Interviewer: How does a binder grip a surface where acidic side chains lie among hydrophobic ones and glycine-rich loops?

Designer: That is the problem posed by this site on a DUF4926 domain-containing protein. Covering nonpolar groups is generally favorable, but carboxylates and backbone groups need new partners when they lose their water. Every structure and binding effect we discuss is computed, not measured.

Interviewer: The target sequence is: MEFNQYDVVKVLEIHNPEKLKGCGSGIGYSSPKIGDIGTIVEIYTDPFLGYDIECSDEQGITKWLTTFQPSEIKMELV

The starting design, a helical minibinder, is: QKIKKIIKLIKIFKNVLISIINQFNKVMESAEDPEELLDPDSPSGKRIRRLRRLFKLKIRKFLKALRKVLNQ

This is the structural model for those sequences.
């Protein structure tokens, strides 16, 4: 159940309603959605475990870049 | 045929870079104090470092796509 930097993941569930509002980071133009394919850009460990995930469109432009704690997201390796 | 694919990848990557550069400019323009940009614990400093990591990811993806075309 361990994820690593640059893993490609599919978003299965999002358990934080605030992360469904807008782009969150000021980077990108949409909110995270179930079914999105993302890439783990960074794994934060201090103070809390967090996955910084980027989802891009077909042109490679960032749709969203959002940090999730493990409790906030269910995802699977692609 | 290979050359056309490479040109298309470069064009896509150029647009990606422009998007990221615009985000860097936005963060730098929104900083209340320029020294805030240097502080890794400040909001602006965190956004700059996050954008740097995103930039690295985009380079990584571009190089992977380019290698795939060159190996065809």
């Amino acid at each position: 159940m361990e994820f690593n930097q640059y893993d490609v993941v599919k978003v299965l569930e999002i358990h934080n309603p605030e992360k469904l509002k807008g782009c969150g980071s000021g980077i990108g133009y949409s909110s995270p959605k179930i079914g999105d394919i993302g890439t783990i850009v960074e794994i934060y460990t201090d103070p809390f475990l967090g996955y910084d995930i980027e989802c891009s469109d077909e042109q490679g432009i960032t749709k969203w870049l959002t940090t999730f704690q493990p409790s906030e997201i269910k995802m699977e390796l692609v | 045929q290979k050359i056309k694919k490479i040109i298309k990848l470069i064009k896509i990557f150029k647009n990606v870079l422009i998007s990221i550069i615009n985000q860097f400019n936005k963060v730098m323009e929104s900083a209340e104090d320029p020294e805030e940009l240097l502080d890794p614990d400040s909001p602006s400093g965190k956004r700059i470092r996050r954008l740097r990591r995103l930039f690295k990811l985009k380079i990584r993806k571009f190089l992977k796509a380019l290698r795939k075309v060159l190996n065809q």

What does Val16Asn/Arg60Gln do to this binder?

Designer: Val16, on helix 1, rests against the target's Gly60, and Arg60, on helix 3, against its Tyr6. Predicted affinity falls steeply. No reliable bound arrangement emerges, so the contacts cannot explain the loss.

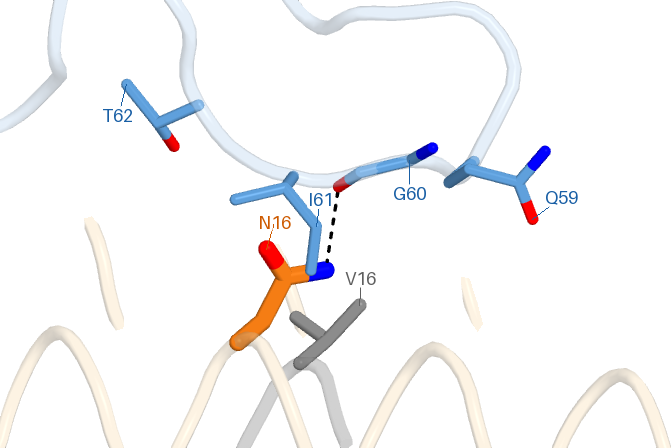
Val16Asn near target Gly60 and Ile61, with the old side chain gray, the new one orange and target residues blue. In every panel, a dashed line is a polar contact in that particular model; the description keeps to bonds found in a majority of the models.

Interviewer: What about Lys26Arg/Leu51Phe/Leu54Met/Leu57Ala?

Designer: Lys26 has no lasting partner. On helix 3, Leu51 meets target Ile27, Leu54 meets target Glu54, and Leu57 spans target Tyr6, Thr39 and Glu54. This mutant is expected to be a much weaker binder, and its placement is uncertain. Reshaping the leucines together may spoil the helix's fit.

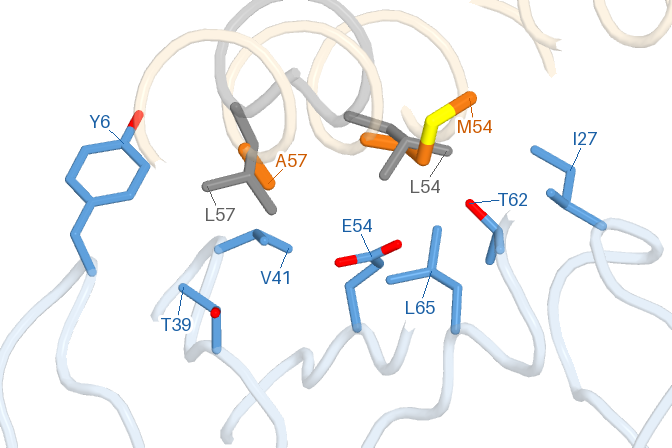
Leu54Met/Leu57Ala with target Tyr6, Thr39, Glu54 and Leu65.

Interviewer: And Arg53Tyr/Lys58Glu?

Designer: Arg53 lies against target Glu42 and Tyr44, hydrogen bonding to the latter. Lys58 forms a salt bridge with target Glu54 and a hydrogen bond to the target's Gly60 backbone. Predicted affinity falls sharply, with no convincing complex. Placing a carboxylate opposite that glutamate plausibly causes repulsion, though the tyrosine may contribute.

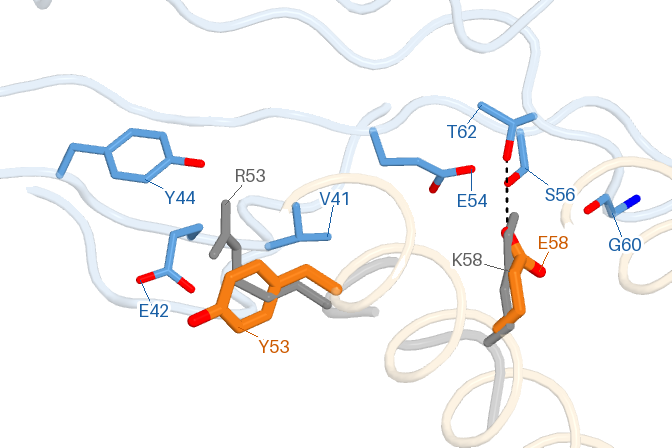
Arg53Tyr/Lys58Glu with target Glu42, Tyr44 and Glu54.

Interviewer: How does Arg47His/Arg53Gly/Lys56Arg/Lys58Gln fare?

Designer: Arg47 grazes target Ser25 and Lys56 grazes target Tyr6, while Arg53 and Lys58 hold the contacts just described. The prediction is a far weaker binder. His47 reaches target Ile27, but Gly53 and Gln58 make only glancing contact, and binder Arg50 loses its hydrogen bond to the target's Leu65 backbone. The missing salt bridge and a helix-loosening glycine are both plausible causes.

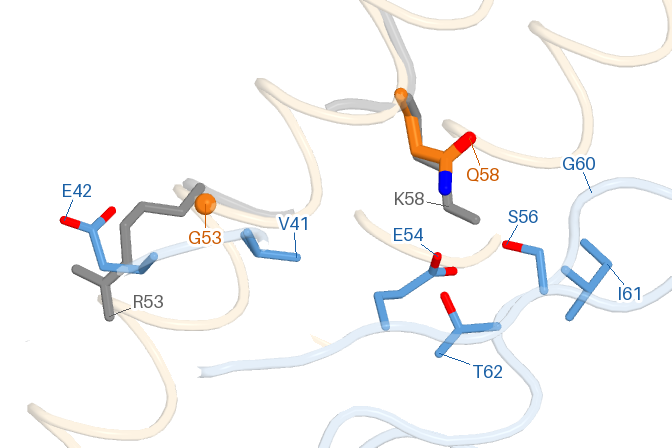
Arg53Gly/Lys58Gln with target Val41, Glu42, Glu54 and Gly60.

Interviewer: What happens with Ile12Ser/Leu51Tyr/Arg53Pro/Leu54Tyr?

Designer: Ile12 brushes target Gln59. The leucines cover target Ile27 and Glu54, and Arg53 covers target Glu42 and Tyr44. Predicted affinity again falls a long way, leaving no trustworthy binding mode. Proline probably disrupts helix 3 because it cannot donate a backbone hydrogen bond, and the tyrosines may crowd the interface.

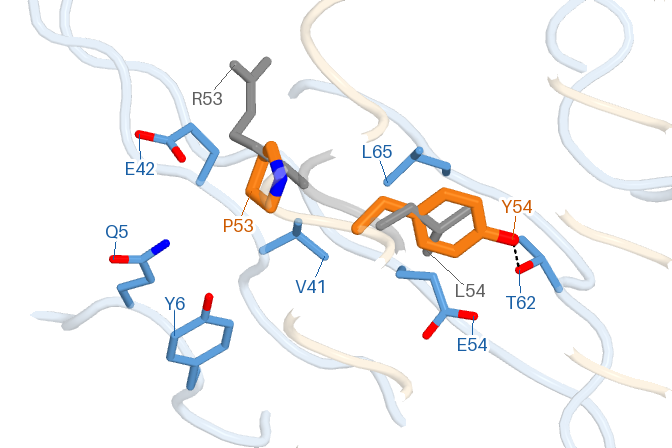
Arg53Pro/Leu54Tyr with target Glu42, Glu54 and Leu65.

Interviewer: What does Arg60Tyr do alone?

Designer: Arg60 leans on target Tyr6. Predicted affinity rises, and this mutant replaces the starting design as the baseline. Tyr60 keeps the same partner, while binder Lys61 settles against target Thr39 and gives up a salt bridge to target Glu54. An aromatic ring probably suits the target's tyrosine better than a flexible, charged chain.

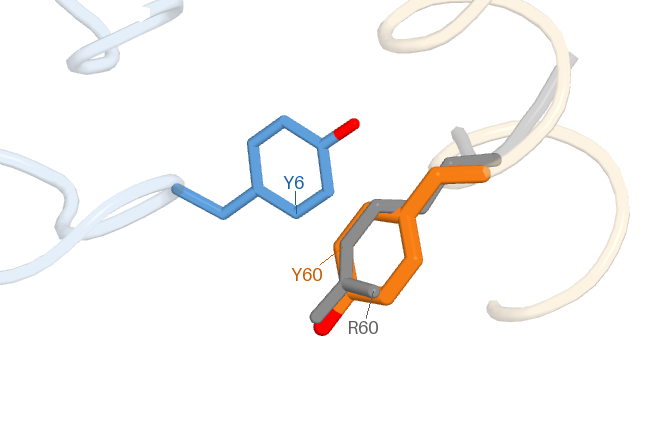
Arg60Tyr beside target Tyr6.

Interviewer: On that baseline, what about Ser19Asp/Pro43Tyr/Arg50Lys/Arg53Asn?

Designer: Ser19 touches target Ile61, and Pro43 has no regular partner. Arg50 pairs with target Asp52 and contacts target Leu65, while Arg53 lies on target Glu42 and Tyr44. This is expected to be a stronger binder, so all four mutations carry forward.

Asp19 stays on target Ile61. Lys50 keeps the salt bridge, touches target Ser25 and hydrogen bonds to target Thr67, whereas Tyr43 and Asn53 only skim the surface. The binder's Arg47, Arg49 and Leu54 gain contacts with the target's Ser25 backbone, Tyr44 and Leu65, respectively. Helix 3 may sit better overall, but no single mutation can take the credit.

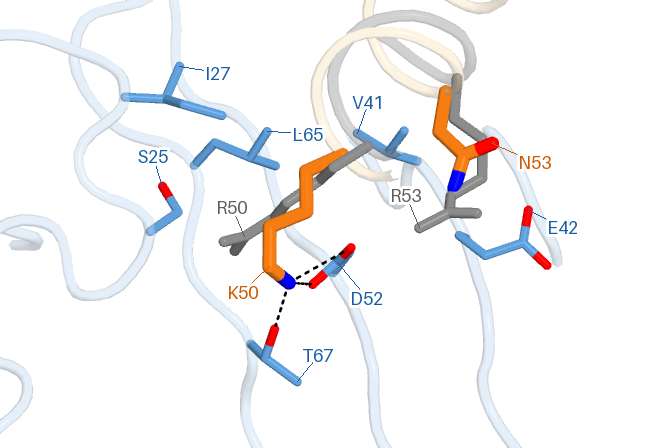
Arg50Lys/Arg53Asn with target Ser25, Glu42, Asp52 and Thr67.

Interviewer: And Arg47Thr/Leu54Gly?

Designer: Arg47 hydrogen bonds to the target's Ser25 backbone, and Leu54 nestles among target Glu54, Thr62 and Leu65. Predicted affinity falls. Thr47 meets target Ile27, Gly54 hardly reaches the surface, and binder Lys50 loses its salt bridge and hydrogen bond. Removing the leucine may leave a gap that unsettles its neighbors, although the threonine could share the blame.

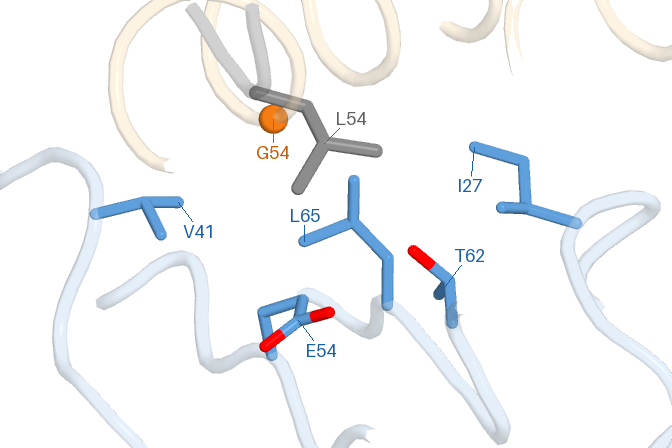
Leu54Gly with target Glu54, Thr62 and Leu65.

Interviewer: How about Lys50Tyr?

Designer: Lys50 has its salt bridge to target Asp52 and contacts with target Ser25 and Thr67. Predicted affinity is essentially unchanged, so lysine stays. Tyr50 lies across target Ser25, Ile27, Asp52 and Leu65 and keeps the hydrogen bond to target Thr67, while binder Arg49 and Leu54 lose some packing. Broader coverage may compensate for the lost charge pair.

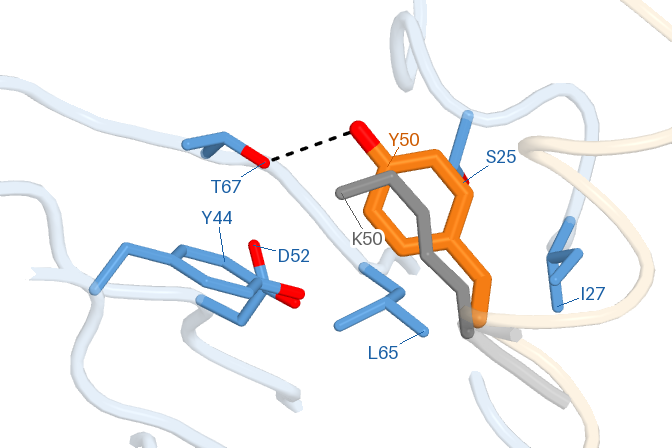
Lys50Tyr with target Ser25, Ile27, Asp52, Leu65 and Thr67.

Interviewer: What follows from Tyr60Glu?

Designer: Tyr60 sits against target Tyr6. The mutant is expected to be a weaker binder. Glu60 finds no stable partner, and binder Arg49 leaves target Tyr44. Glutamate lacks the ring's flat surface, and its charge is probably unwelcome on an acidic target.

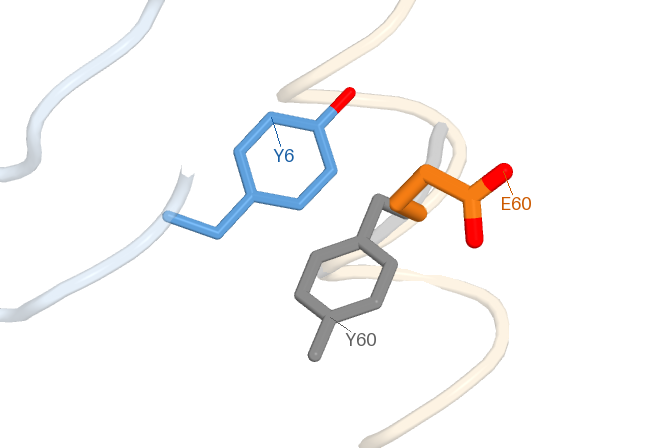
Tyr60Glu beside target Tyr6.

Interviewer: What about Val16Ala/Ile21Ala, on helix 1?

Designer: Val16 contacts target Gly60, while Ile21 has no persistent contact with the target. Predicted affinity rises, making this the baseline. Ala16 only brushes that glycine, and Ala21 remains off the interface. Binder Asn15 and Asp19 gain hydrogen bonds to the backbones of target Gln59 and Thr62, though binder Lys58 loses its own to target Gly60. A smaller side chain may let helix 1 settle against the loop, but neither alanine is tested alone.

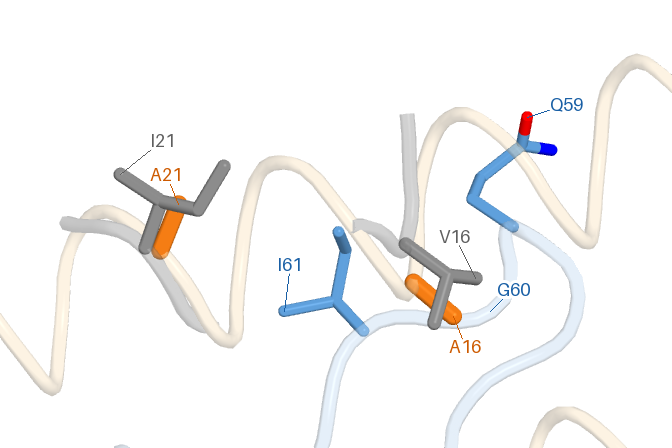
Val16Ala/Ile21Ala with target Gln59, Gly60 and Ile61.

Interviewer: How does Lys50Leu/Leu54Asn/Leu57Ile/Lys58Arg compare?

Designer: Lys50 and Lys58 pair with target Asp52 and Glu54. Leu54 covers target Glu54 and Leu65, and Leu57 covers target Tyr6 and Thr39. There is a large fall in predicted affinity. Ile57 still packs, Arg58 keeps the salt bridge, and Asn54 hydrogen bonds to target Thr62. Other binder arginines even gain salt bridges. However, Leu50 makes no polar bonds, and helix 1 loses its hydrogen bonds to the loop. Those losses, with a polar residue replacing Leu54, may outweigh the gains.

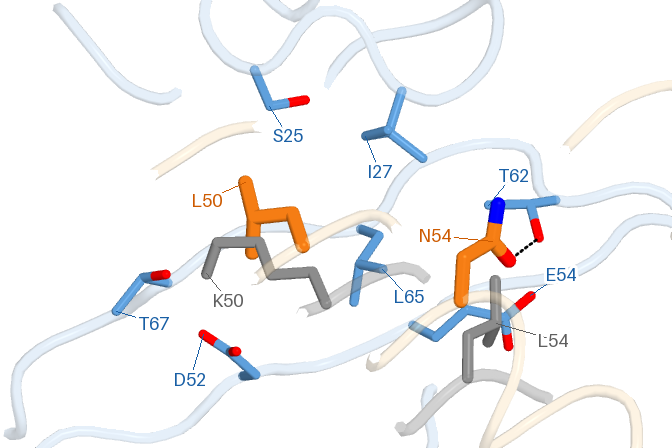
Lys50Leu/Leu54Asn with target Asp52, Thr62, Leu65 and Thr67.

Interviewer: And Tyr43His?

Designer: Tyr43 skims the target loop from Gly24 to Gly26. Predicted affinity holds about level, and the baseline stands. His43 makes no sustained contact, suggesting that the tyrosine's light touch contributes little.

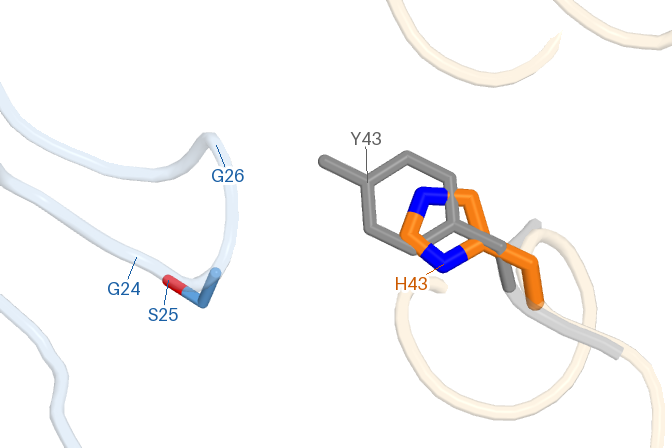
Tyr43His with target Gly24, Ser25 and Gly26.

Interviewer: What does Ile12Phe/Asp19Glu/Tyr43Phe/Lys61Asn do?

Designer: Ile12 and Tyr43 lightly touch target loops. Asp19 contacts target Ile61 and bonds to the target's Thr62 backbone, and Lys61 hydrogen bonds to target Thr39. A much weaker binder is expected. Phe12 lies along target Glu58 to Gly60, but Glu19 loses the backbone bond, and Phe43 and Asn61 have no steady partners. The added packing probably cannot repay the lost hydrogen bonds.

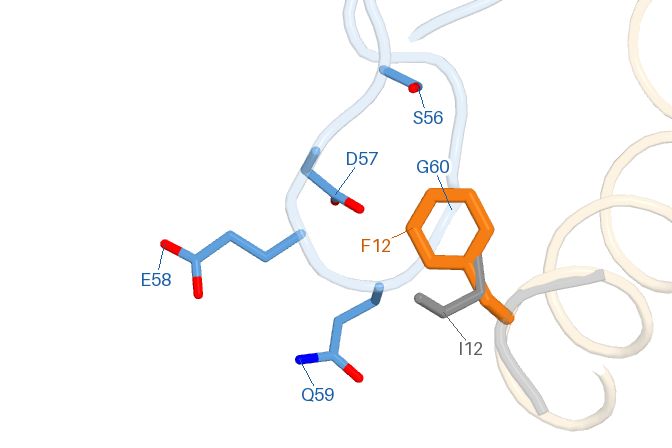
Ile12Phe with target Glu58, Gln59 and Gly60.

Interviewer: What about Tyr60Phe?

Designer: Tyr60 still rests on target Tyr6. Predicted affinity scarcely moves, and tyrosine is retained. Phe60 makes the same contact, which suggests that the ring matters and the hydroxyl is dispensable.

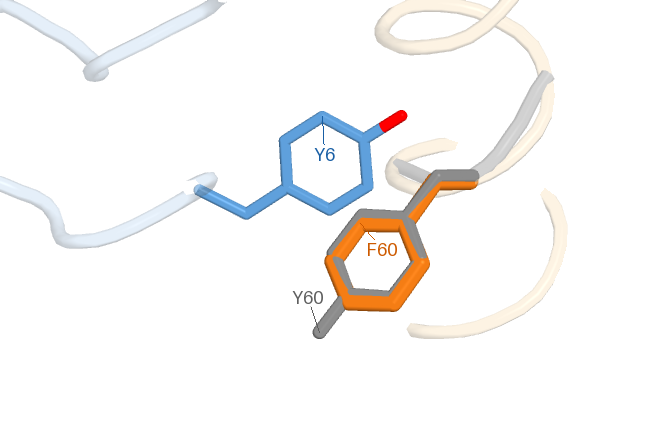
Tyr60Phe beside target Tyr6.

Interviewer: And Gln23Asp?

Designer: Gln23, on helix 1, now only grazes target Gly26 and Ile27. The mutant is expected to bind about as well, and the baseline is kept. Asp23 just reaches target Ile27, so the position is probably too peripheral for the charge to matter.

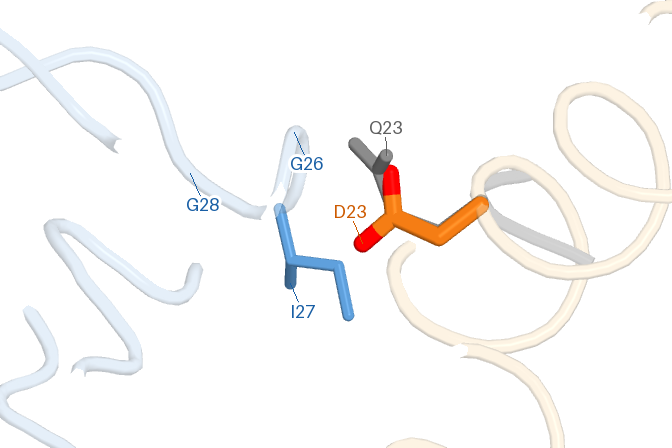
Gln23Asp with target Gly26, Ile27 and Gly28.

Interviewer: Which design is best overall?

Designer: The one carrying Val16Ala/Ser19Asp/Ile21Ala/Pro43Tyr/Arg50Lys/Arg53Asn/Arg60Tyr. Its predicted affinity is far above the starting design's, and its interface is modelled with confidence.

Its sequence is: QKIKKIIKLIKIFKNALIDIANQFNKVMESAEDPEELLDPDSYSGKRIRKLRNLFKLKIYKFLKALRKVLNQ

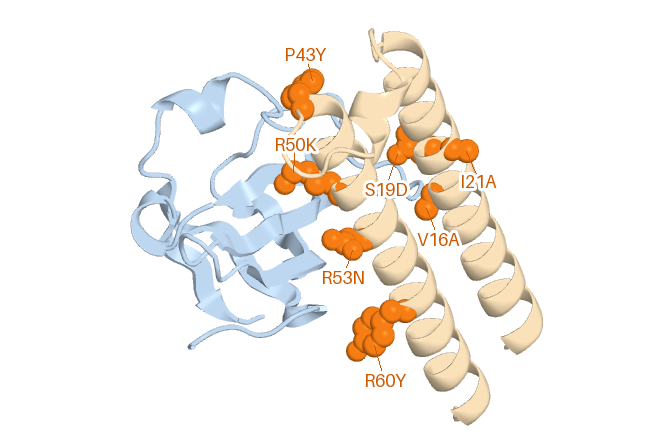
The final complex, with the target pale blue, the binder pale orange and side chains that differ from the start as orange spheres.

Interviewer: So what does this target want from a binder?

Designer: The predictions favor a helix 3 that combines nonpolar packing with well-placed positive charges. Leucines at 51, 54 and 57 cover the target's Ile27, Leu65, Thr39 and Tyr6. An aromatic ring at binder position 60 has the clearest support, since single mutations favor it over arginine and glutamate.

Binder Lys58 pairs with target Glu54, and Lys61 hydrogen bonds to target Thr39, while Arg47 and Arg49 reach target Ser25 and Tyr44. Position 50 accepts lysine or tyrosine, both of which contact target Asp52 and hydrogen bond to target Thr67. On helix 1, the favored combination has alanines at 16 and 21, with Asn15 and Asp19 bonding to the target's loop backbone. Binder positions 23 and 43 tolerate the single mutations tried.

The predictions argue against acids at binder positions 58 and 60, glycine or proline in the middle of helix 3, and trading away the leucines or loop hydrogen bonds for contacts elsewhere. Apart from position 60, those warnings rest on combined mutations and remain inferences.